Changing an antibody Fv against a DUF6965 domain-containing protein, one variant at a time

The target is a DUF6965 domain-containing protein from Pedobacter, and the binder is an antibody Fv made of VH and VL.

Target sequence: MSIEELEAYFTGINLPDQIELERGVMVMNVPLFLESHLNYVKINPDLRSAEVFIHRLNQLKDRLEELNA

Starting binder, VH and VL: VH: QVQLVQSGAEVKKPGASVKVSCRASGYDVTFQPTSWVRQAPGQGLEWMGWILPYVNNIDYSQKLQGRVTMTTDTSTNTVYMELRTLQSDDTAVYYCARNAFFDGSGSDDSGLDVWGQGTTVTVSS VL: DVVMTQSPLSLPVTLGQPASISCRSSQSLVYRDGNTYLNWFQQGPGQSPRRLIYKVSNRASGVPDRFSGSGSGTDFTLKISRVEAEDVGVYYCMQDVQLPYTFGGGTKVEIK

Backbone model:
């Protein structure tokens, strides 16, 4: 998903405090993680690291969908 | 080219601490986990823990919980492992190794794909 | 903790002959994404380990095709189709499906 689509997806949804994104990768403050990742991508759209941030945002989305399925 | 270079050998007395450095080049340590693995003389490999800085994800093996601290210095692209309250059975070669995770380049995503040269720590009374 | 058991502990081989190393895990290495997280490493004398195989059967970059991995669930095998002198050393399996990540005890391959 694009950054704009991800931002729209996360708007108004109920976030857990903590979540495991993948094997051993634990996010201890999901709201802060979301805010920081969205901001980083908006400021640094052309950096290779922004692709990592977008990847992690997509993982968060997939995990939330998994938990609500 | 991706490389991990570790600090030099250390000789310590029981009860002391050791801090081993692991400087990365060719990638940013902020966005990939770094594992620490040790190997006692003539023995196998033991995973000690890992750090993924950008999400503050740090996990230690239960055996070492309370004695080990892993930190980063992003300005020097360096990961540190400190082991406290050393005993003779902490004598080992200590390796840093990069966990293979997605890095924006389409890399593979499992195992420890890059290893440092190792740091020998000898704990002797 | 996932216990990884390798066999044999020592494997004397004849140059040019095949070699096979077994690794068994105390529980499934299949993660919820459907992948199996079993890796193989090689450590030559006096050297750092290097990754040979990841996710059961994928060769790491620069690893010769005489190395192959297979298995499923809890039972895994590393094969060397024709052993060369440079293949001597200790081989380790490792799981990275759940923390703490754990290694097998190692298999020493040496030329007889």
């Amino acid at each position: 998903m694009s950054i704009e689509e991800l931002e729209a997806y996360f708007t108004g949804i109920n976030l857990p405090d903590q979540i495991e994104l993948e094997r051993g990768v634990m996010v201890m403050n999901v709201p802060l993680f979301l805010e920081s990742h969205l901001n980083y991508v908006k400021i640094n759209p052309d950096l290779r690291s922004a692709e990592v941030f977008i990847h992690r945002l997509n993982q968060l989305k997939d995990r939330l969908e998994e938990l609500n399925a | 080219q991706v490389q991990l270079v570790q600090s030099g050998a250390e000789v310590k007395k029981p009860g002391a601490s050791v801090k081993v450095s692991c400087r990365a080049s060719g990638y940013d340590v902020t966005f990939q986990p770094t594992s620490w693995v040790r190997q006692a003389p003539g023995q196998g490999l033991e995973w000690m823990g890992w750090i993924l800085p950008y999400v503050n994800n740090i996990d230690y093996s239960q055996k070492l919980q309370g004695r080990v601290t892993m930190t980063t210095d992003t300005s020097t692209n360096t990961v540190y492992m400190e082991l406290r309250t050393l005993q003779s059975d902490d004598t080992a070669v200590y390796y840093c190794a990069r966990n293979a995770f997605f890095d924006g380049s389409g890399s593979d995503d499992s195992g420890l794909d890059v290893w440092g040269q190792g740091t020998t720590v000898t704990v002797s009374s | 903790d996932v216990v990884m058991t390798q066999s044999p502990l020592s494997l004397p081989v004849t140059l040019g002959q095949p070699a096979s190393i077994s690794c068994r895990s105390s529980q499934s290495l299949v993660y919820r994404d459907g992948n199996t997280y079993l890796n193989w490493f090689q450590q030559g004398p006096g050297q750092s380990p290097r990754r040979l195989i990841y996710k059961v059967s994928n060769r790491a970059s620069g690893v010769p095709d005489r190395f192959s991995g297979s298995g499923s669930g809890t039972d895994f095998t590393l094969k060397i189709s024709r052993v060369e002198a440079e293949d001597v050393g200790v081989y380790y399996c490792m799981q990275d499906v759940q923390l703490p990540y754990t290694f097998g005890g190692g298999t020493k391959v040496e030329i007889k």

Every structure and outcome below is computed, not measured: models predict the complexes, which are then judged at the interface. Residues are numbered sequentially along each chain.

What's the verdict on VH F31L, in CDR-H1 of the starting design? Favourable: binding is predicted to improve, and the variant becomes the incumbent. Phe31 packs against target Ser49 and Phe53, whereas Leu31 keeps only the Ser49 contact. Elsewhere, the side chain of VH Asn57 loses its hydrogen bond to the backbone of target Gly24. The listed contacts shrink, so they do not explain the gain.

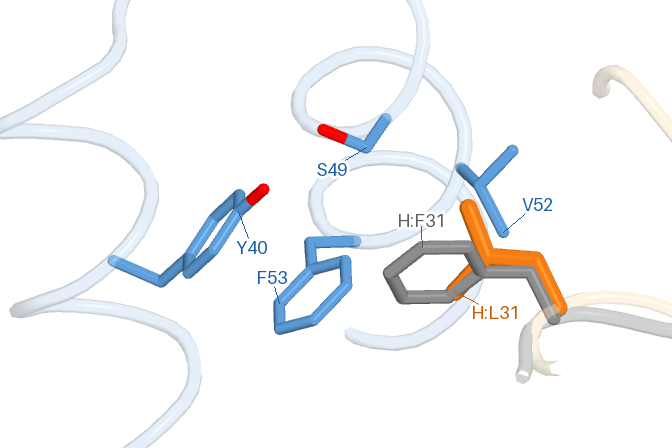
VH F31L with the old side chain in gray, the new one in orange and target residues Tyr40, Ser49, Val52 and Phe53 in blue. Dashes in these pictures mark polar contacts in a single prediction; a bond that most other predictions lack is treated as absent in the text.

I would like to ask, if you don't mind, whether VH F101L + VL Y31N + VL Y37M, in CDR-H3 and CDR-L1, is bad news for binding. Yes, very bad news: predicted binding falls far below the incumbent, which stays. In the incumbent, VH Phe101 has no lasting target contact, but VL Tyr31 packs on target Glu22 and Arg23 and its side chain hydrogen-bonds to the Arg23 backbone, while VL Tyr37 also packs on Arg23. With all three changes, the model finds no reliable placement for the binder. Losing two aromatic rings beside Arg23 may matter, but the three effects cannot be separated.

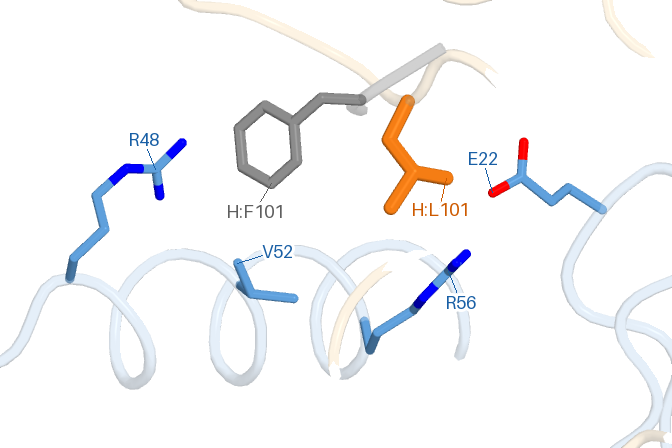
VH F101L, with the variant laid onto the earlier design's pose, near target residues Glu22, Arg48, Val52 and Arg56.

Would VH N57I, in CDR-H2, hurt how this binder sticks to the target? Yes, it's predicted to hurt badly, so the incumbent stays. Asn57's side chain hydrogen-bonds to the backbone of target Met26; Ile57 packs on target Val25 instead. VH Trp50 gains packing on Val25 while VH Leu52 loses it, and VL Arg32 loses its side-chain hydrogen bond to the Glu20 backbone. A likely reason is that isoleucine's side chain cannot form the hydrogen bond that asparagine's does.

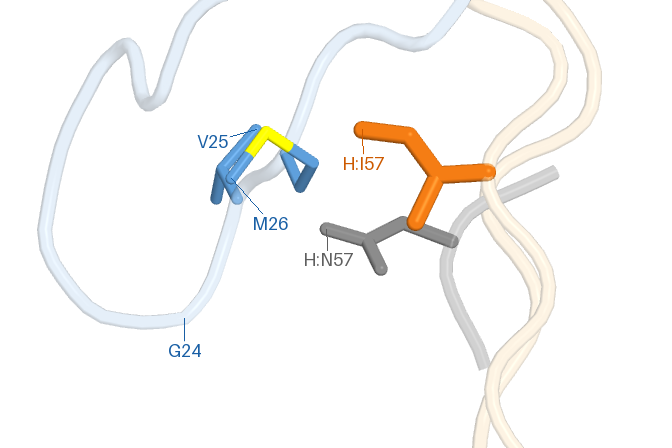
VH N57I beside target residues Gly24, Val25 and Met26.

Is it true that VH N57S + VL V97S + VL Y101L, in CDR-H2 and CDR-L3, would leave binding unaffected? No, binding is predicted to rise, and all three changes are carried forward together. Ser57 keeps the side-chain hydrogen bond to the Met26 backbone. At VL 97, valine and serine alike make only slight contact with target Arg23. VL Tyr101 gives up a side-chain hydrogen bond to the Arg23 backbone, and Leu101 has no lasting contact in its place. Meanwhile, VH Trp50 gains packing on Val25 and VH Phe101 on Arg23. Serine's polar side chain plausibly preserves what matters at VH 57, but the gain belongs to the group.

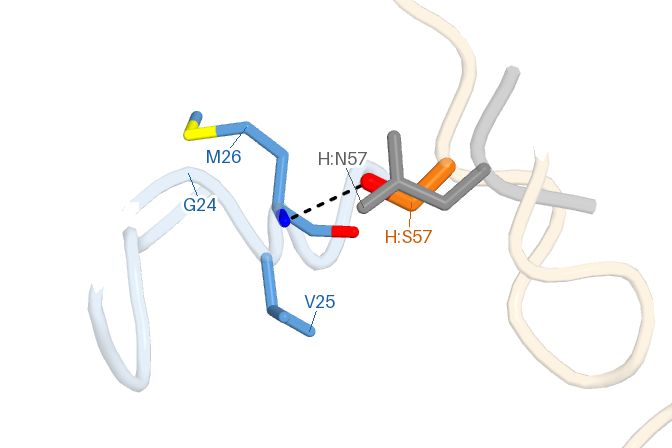
VH N57S beside target residues Gly24, Val25 and Met26.

I wonder if you could help me understand the effect of VH V55P, in CDR-H2, on how well the binder recognises the target. Predicted recognition looks essentially the same, and the incumbent is kept. Val55 and Pro55 both pack on target Phe33, which may be why little changes: both are compact and nonpolar. VH Tyr54 gains a side-chain hydrogen bond to target Ser36 and a backbone one to Arg56, and VH Ser57 packs on Val25, yet these additions bring no clear benefit.

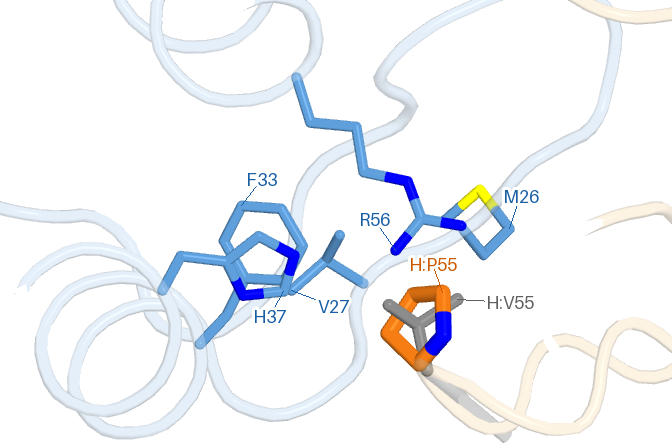
VH V55P near target residues Met26, Val27, Phe33, His37 and Arg56.

What's the verdict on VH L31F + Y54A + D103N, spanning all three heavy-chain CDRs? Unfavourable, with much weaker predicted binding; the incumbent stays. Phe31 packs on both Ser49 and Phe53, where Leu31 reaches only Ser49. Tyr54 packs on target His37 and Phe53 and hydrogen-bonds to His37, but Ala54 makes only slight contact with either. At 103, aspartate and asparagine both lie at the edge of Arg48 and Val52. Alanine's small, nonpolar side chain may be part of the problem, though this variant cannot isolate it.

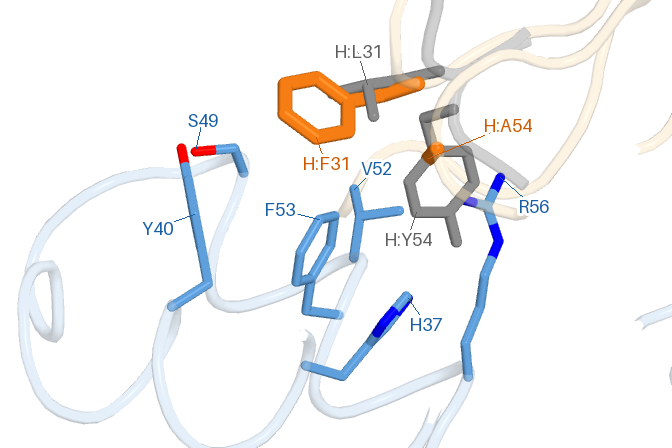
VH L31F and Y54A near target residues His37, Tyr40, Ser49, Val52, Phe53 and Arg56.

I would like to ask, if you don't mind, whether VL L99N, in CDR-L3, is bad news for binding. No, it is predicted to be neither good nor bad, so the incumbent is unchanged. Leu99 packs on target Gly24, while Asn99 makes a weaker contact there. Glycine has no side chain to grip, so this packing may contribute little.

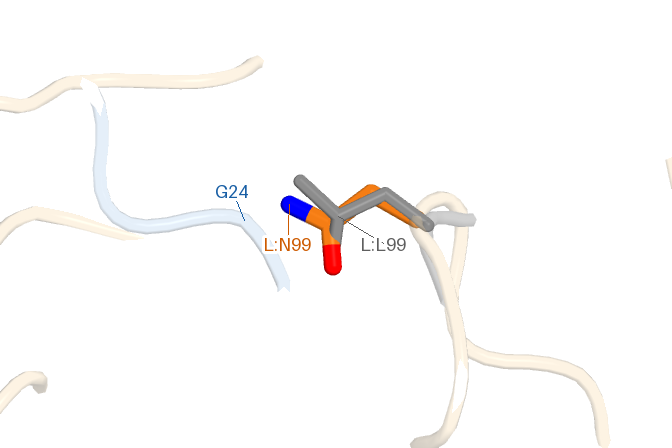
VL L99N beside target residue Gly24.

Would VH Y54S, in CDR-H2, hurt how this binder sticks to the target? No, it should help, actually: predicted binding improves, and Ser54 joins the incumbent. Tyr54's packing and hydrogen bond at His37 disappear. Ser54 still packs on Phe53 and now hydrogen-bonds to target Arg56. Around it, the backbone of VH Leu31 also hydrogen-bonds to Arg56, and VH Val55 packs on that arginine. A small, uncharged polar side chain seems to suit this spot.

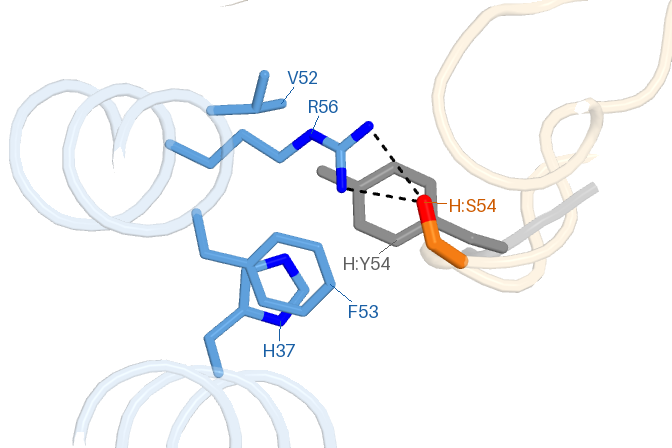
VH Y54S near target residues His37, Val52, Phe53 and Arg56.

Is it true that VL D96E, in CDR-L3, would leave binding to the target unaffected? Yes, essentially unaffected by prediction, and the incumbent remains. Asp96 and Glu96 both form a salt bridge with target Arg23. The backbone hydrogen bonds to Arg23 from VL residue 96 and VH Asp109 are lost. Keeping the negative charge opposite arginine probably offsets much of that.

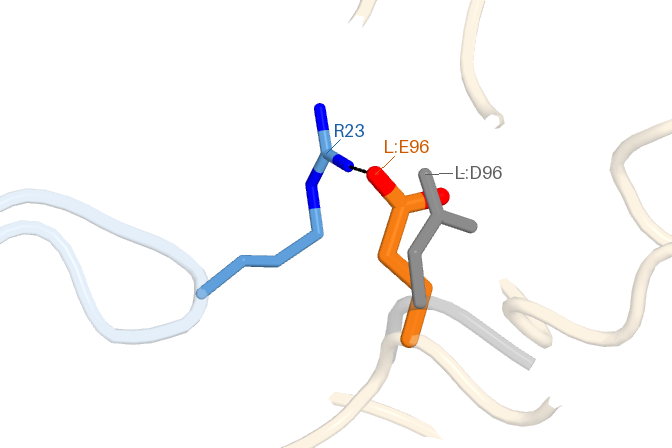
VL D96E beside target residue Arg23.

I wonder if you could help me understand the effect of VL R32D, in CDR-L1, on how well the binder recognises the target. Predicted recognition looks essentially the same, so Arg32 stays. Arg32 forms a salt bridge with target Glu66, hydrogen-bonds through its side chain to the Leu21 backbone, and packs on Arg63 despite their like charges. Asp32 pairs with Arg63 instead but sits near the like-charged Glu66, while VL Tyr31 gains a hydrogen bond to Arg63. With both charges nearby, reversing the binder's charge may simply swap one attraction for another.

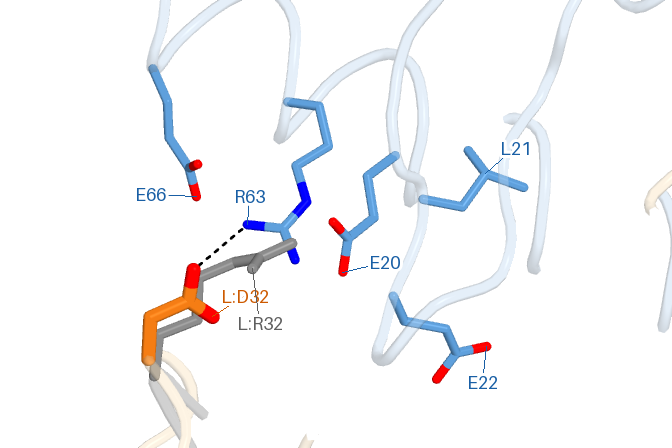
VL R32D near target residues Glu20, Leu21, Glu22, Arg63 and Glu66.

What's the verdict on VH L31N + W50Y + F101E, again spanning the three heavy-chain CDRs? Unfavourable, with far weaker predicted binding; the incumbent stays. Before the changes, Leu31 packs on Ser49 and Phe53, with a backbone hydrogen bond to Arg56; Trp50 packs on Gly24 and Val25; and Phe101 packs on Glu22, Arg23 and Val25. Afterwards, the model cannot place the complex dependably. Polar Asn31 and charged Glu101 are plausibly poor substitutes for hydrophobic side chains, but no single change can be blamed.

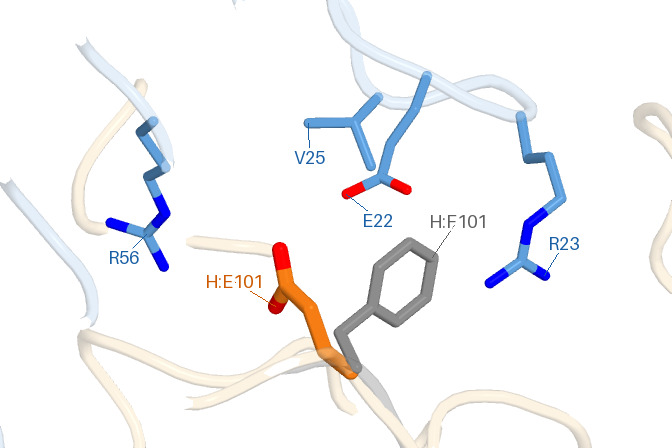
VH F101E, with the variant laid onto the earlier design's pose, near target residues Glu22, Arg23, Val25 and Arg56.

I would like to ask, if you don't mind, whether VH G104E, in CDR-H3, is bad news for binding. No, predicted binding is about level, and the incumbent stays. Gly104 makes slight contact with target Arg48, Glu51 and Val52; Glu104 packs on Arg48 and Ser49. In exchange, VH Ser105 loses its packing on Arg48 and VH Asp109 its backbone hydrogen bond to Arg23. The gains and losses may cancel.

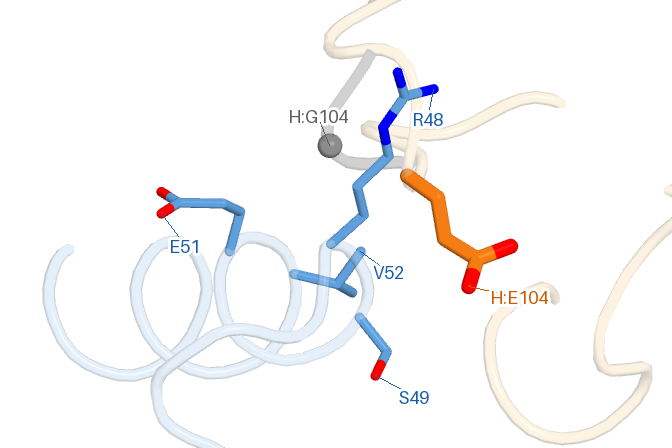
VH G104E near target residues Arg48, Ser49, Glu51 and Val52.

Would VH S54D, in CDR-H2, hurt how this binder sticks to the target? Yes, it's predicted to hurt, so Ser54 stays. Ser54 packs on Phe53 and hydrogen-bonds to Arg56; Asp54 packs on both and forms a salt bridge with Arg56. VH Leu52 gains packing on Arg56, while Val55 loses it and Ser105 leaves Arg48. The contacts do not explain the decline: an apparently well-matched charge pair earns no advantage here.

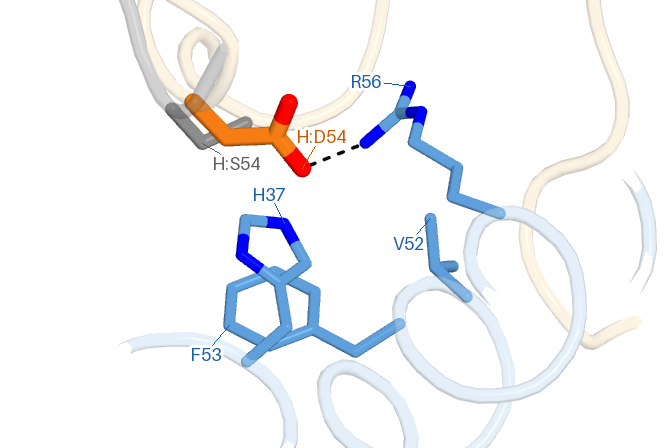
VH S54D near target residues His37, Val52, Phe53 and Arg56.

Is it true that VH F102L, in CDR-H3, would leave binding to the target unaffected? No, binding is predicted to drop sharply, and Phe102 is retained. Phe102 packs on target Val52 and His55, whereas Leu102 packs on Val25. VH Leu52 loses its Val25 contact, Ser105 leaves Arg48, VL Tyr31 no longer packs on Glu22, and VH Asp109 comes near the like-charged Glu22. Leucine lacks phenylalanine's aromatic ring, which may be what Val52 and His55 favor.

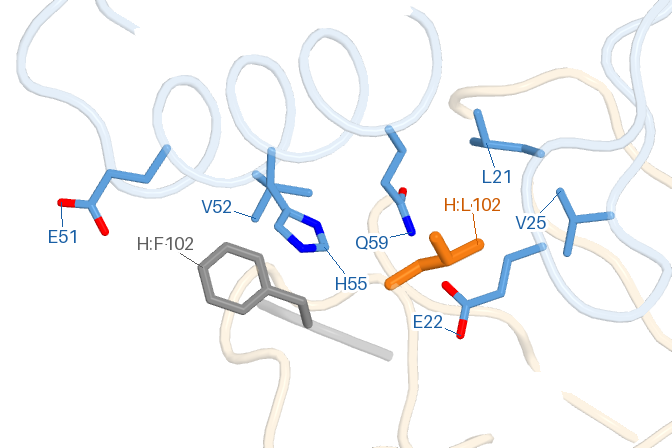
VH F102L near target residues Leu21, Glu22, Val25, Glu51, Val52, His55 and Gln59.

I wonder if you could help me understand the effect of VH D109Y, in CDR-H3, on how well the binder recognises the target. Predicted recognition looks essentially the same, and the incumbent is kept. Asp109 hydrogen-bonds to Arg23 through its backbone, while Tyr109 makes only slight contact there. Ser105 also loses its packing on Arg48. Since the original bond does not use aspartate's side chain, its acidic group may matter little here.

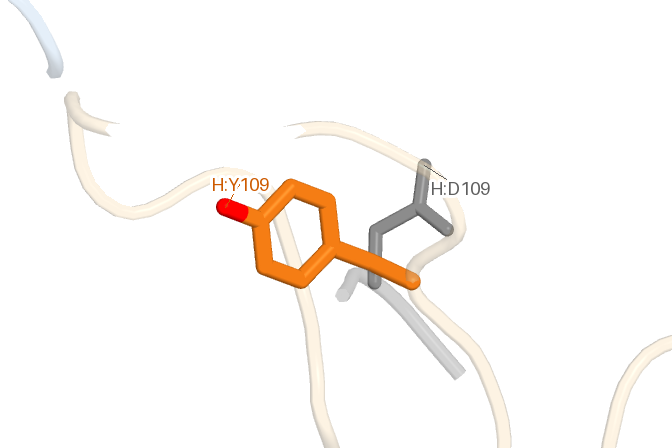
VH D109Y, where no target residue is close enough to be drawn.

What's the verdict on VH F102I, in CDR-H3? Unfavourable, with much weaker predicted binding, so Phe102 stays. Its packing on Val52 and His55 gives way to slight contact between Ile102 and target Glu22 and His55. Nearby, VH Phe101 loses its packing on Arg23, Ser105 on Arg48 and VL Tyr31 on Glu22. Isoleucine is hydrophobic too, so hydrophobicity alone seems insufficient; the missing aromatic ring is a plausible cause.

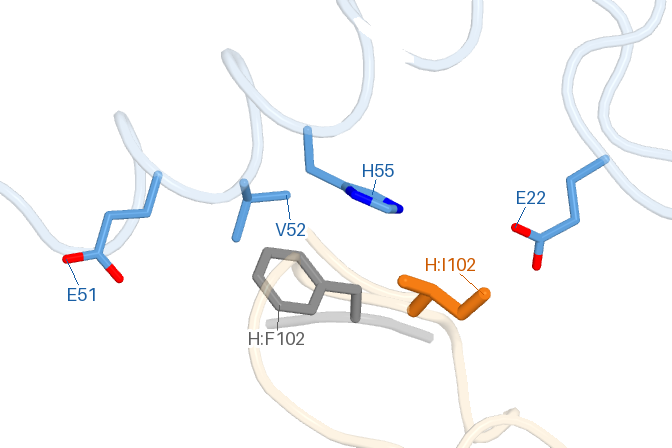
VH F102I near target residues Glu22, Glu51, Val52 and His55.

The overall best design is therefore the incumbent with VH F31L + Y54S + N57S and VL V97S + Y101L. It is predicted to bind far better than the starting design.

Final binder, VH and VL: VH: QVQLVQSGAEVKKPGASVKVSCRASGYDVTLQPTSWVRQAPGQGLEWMGWILPSVNSIDYSQKLQGRVTMTTDTSTNTVYMELRTLQSDDTAVYYCARNAFFDGSGSDDSGLDVWGQGTTVTVSS VL: DVVMTQSPLSLPVTLGQPASISCRSSQSLVYRDGNTYLNWFQQGPGQSPRRLIYKVSNRASGVPDRFSGSGSGTDFTLKISRVEAEDVGVYYCMQDSQLPLTFGGGTKVEIK

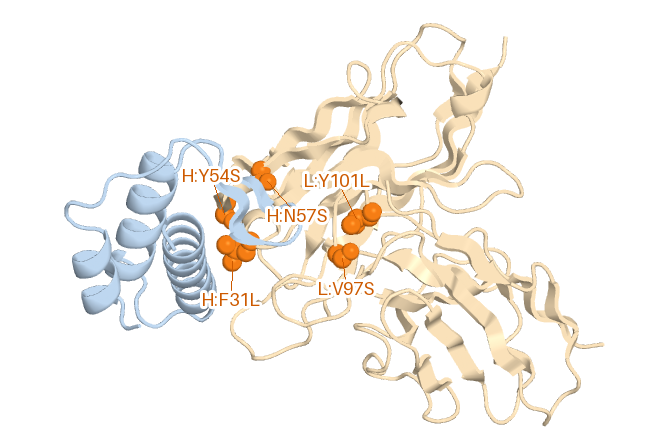
The whole final complex, with the target in pale blue, the binder in pale orange and the side chains that differ from the start as orange spheres.

What does this target want from a binder? The predictions favor an aromatic Phe at VH 102, against Val52 and His55; neither Leu nor Ile replaces it well. At VH 57, they favor a side chain that can hydrogen-bond to the Met26 backbone: Asn and Ser both do so, while Ile fares far worse. At VH 54, small, uncharged Ser is preferred to bulky Tyr and acidic Asp; Ala appears only in a losing group, so its own effect is uncertain.

At VH 31, Leu is favored over Phe in the one direct comparison. Keeping VH Trp50 and Phe101 for hydrophobic packing around Val25, and VL Tyr31 and Tyr37 beside Arg23, is sensible but less certain, because their replacements were tried only in groups. An acidic residue at VL 96 suits the positive charge of Arg23, and Asp or Glu will serve.

Other positions look more forgiving: VH 55 accepts Pro, VH 104 accepts Glu, VH 109 accepts Tyr, VL 99 accepts Asn, and VL 32 tolerates even a reversed charge. The predictions advise against giving up the ring at VH 102 or the hydrogen bond at VH 57, and against assuming that an added salt bridge or a longer list of contacts must strengthen binding.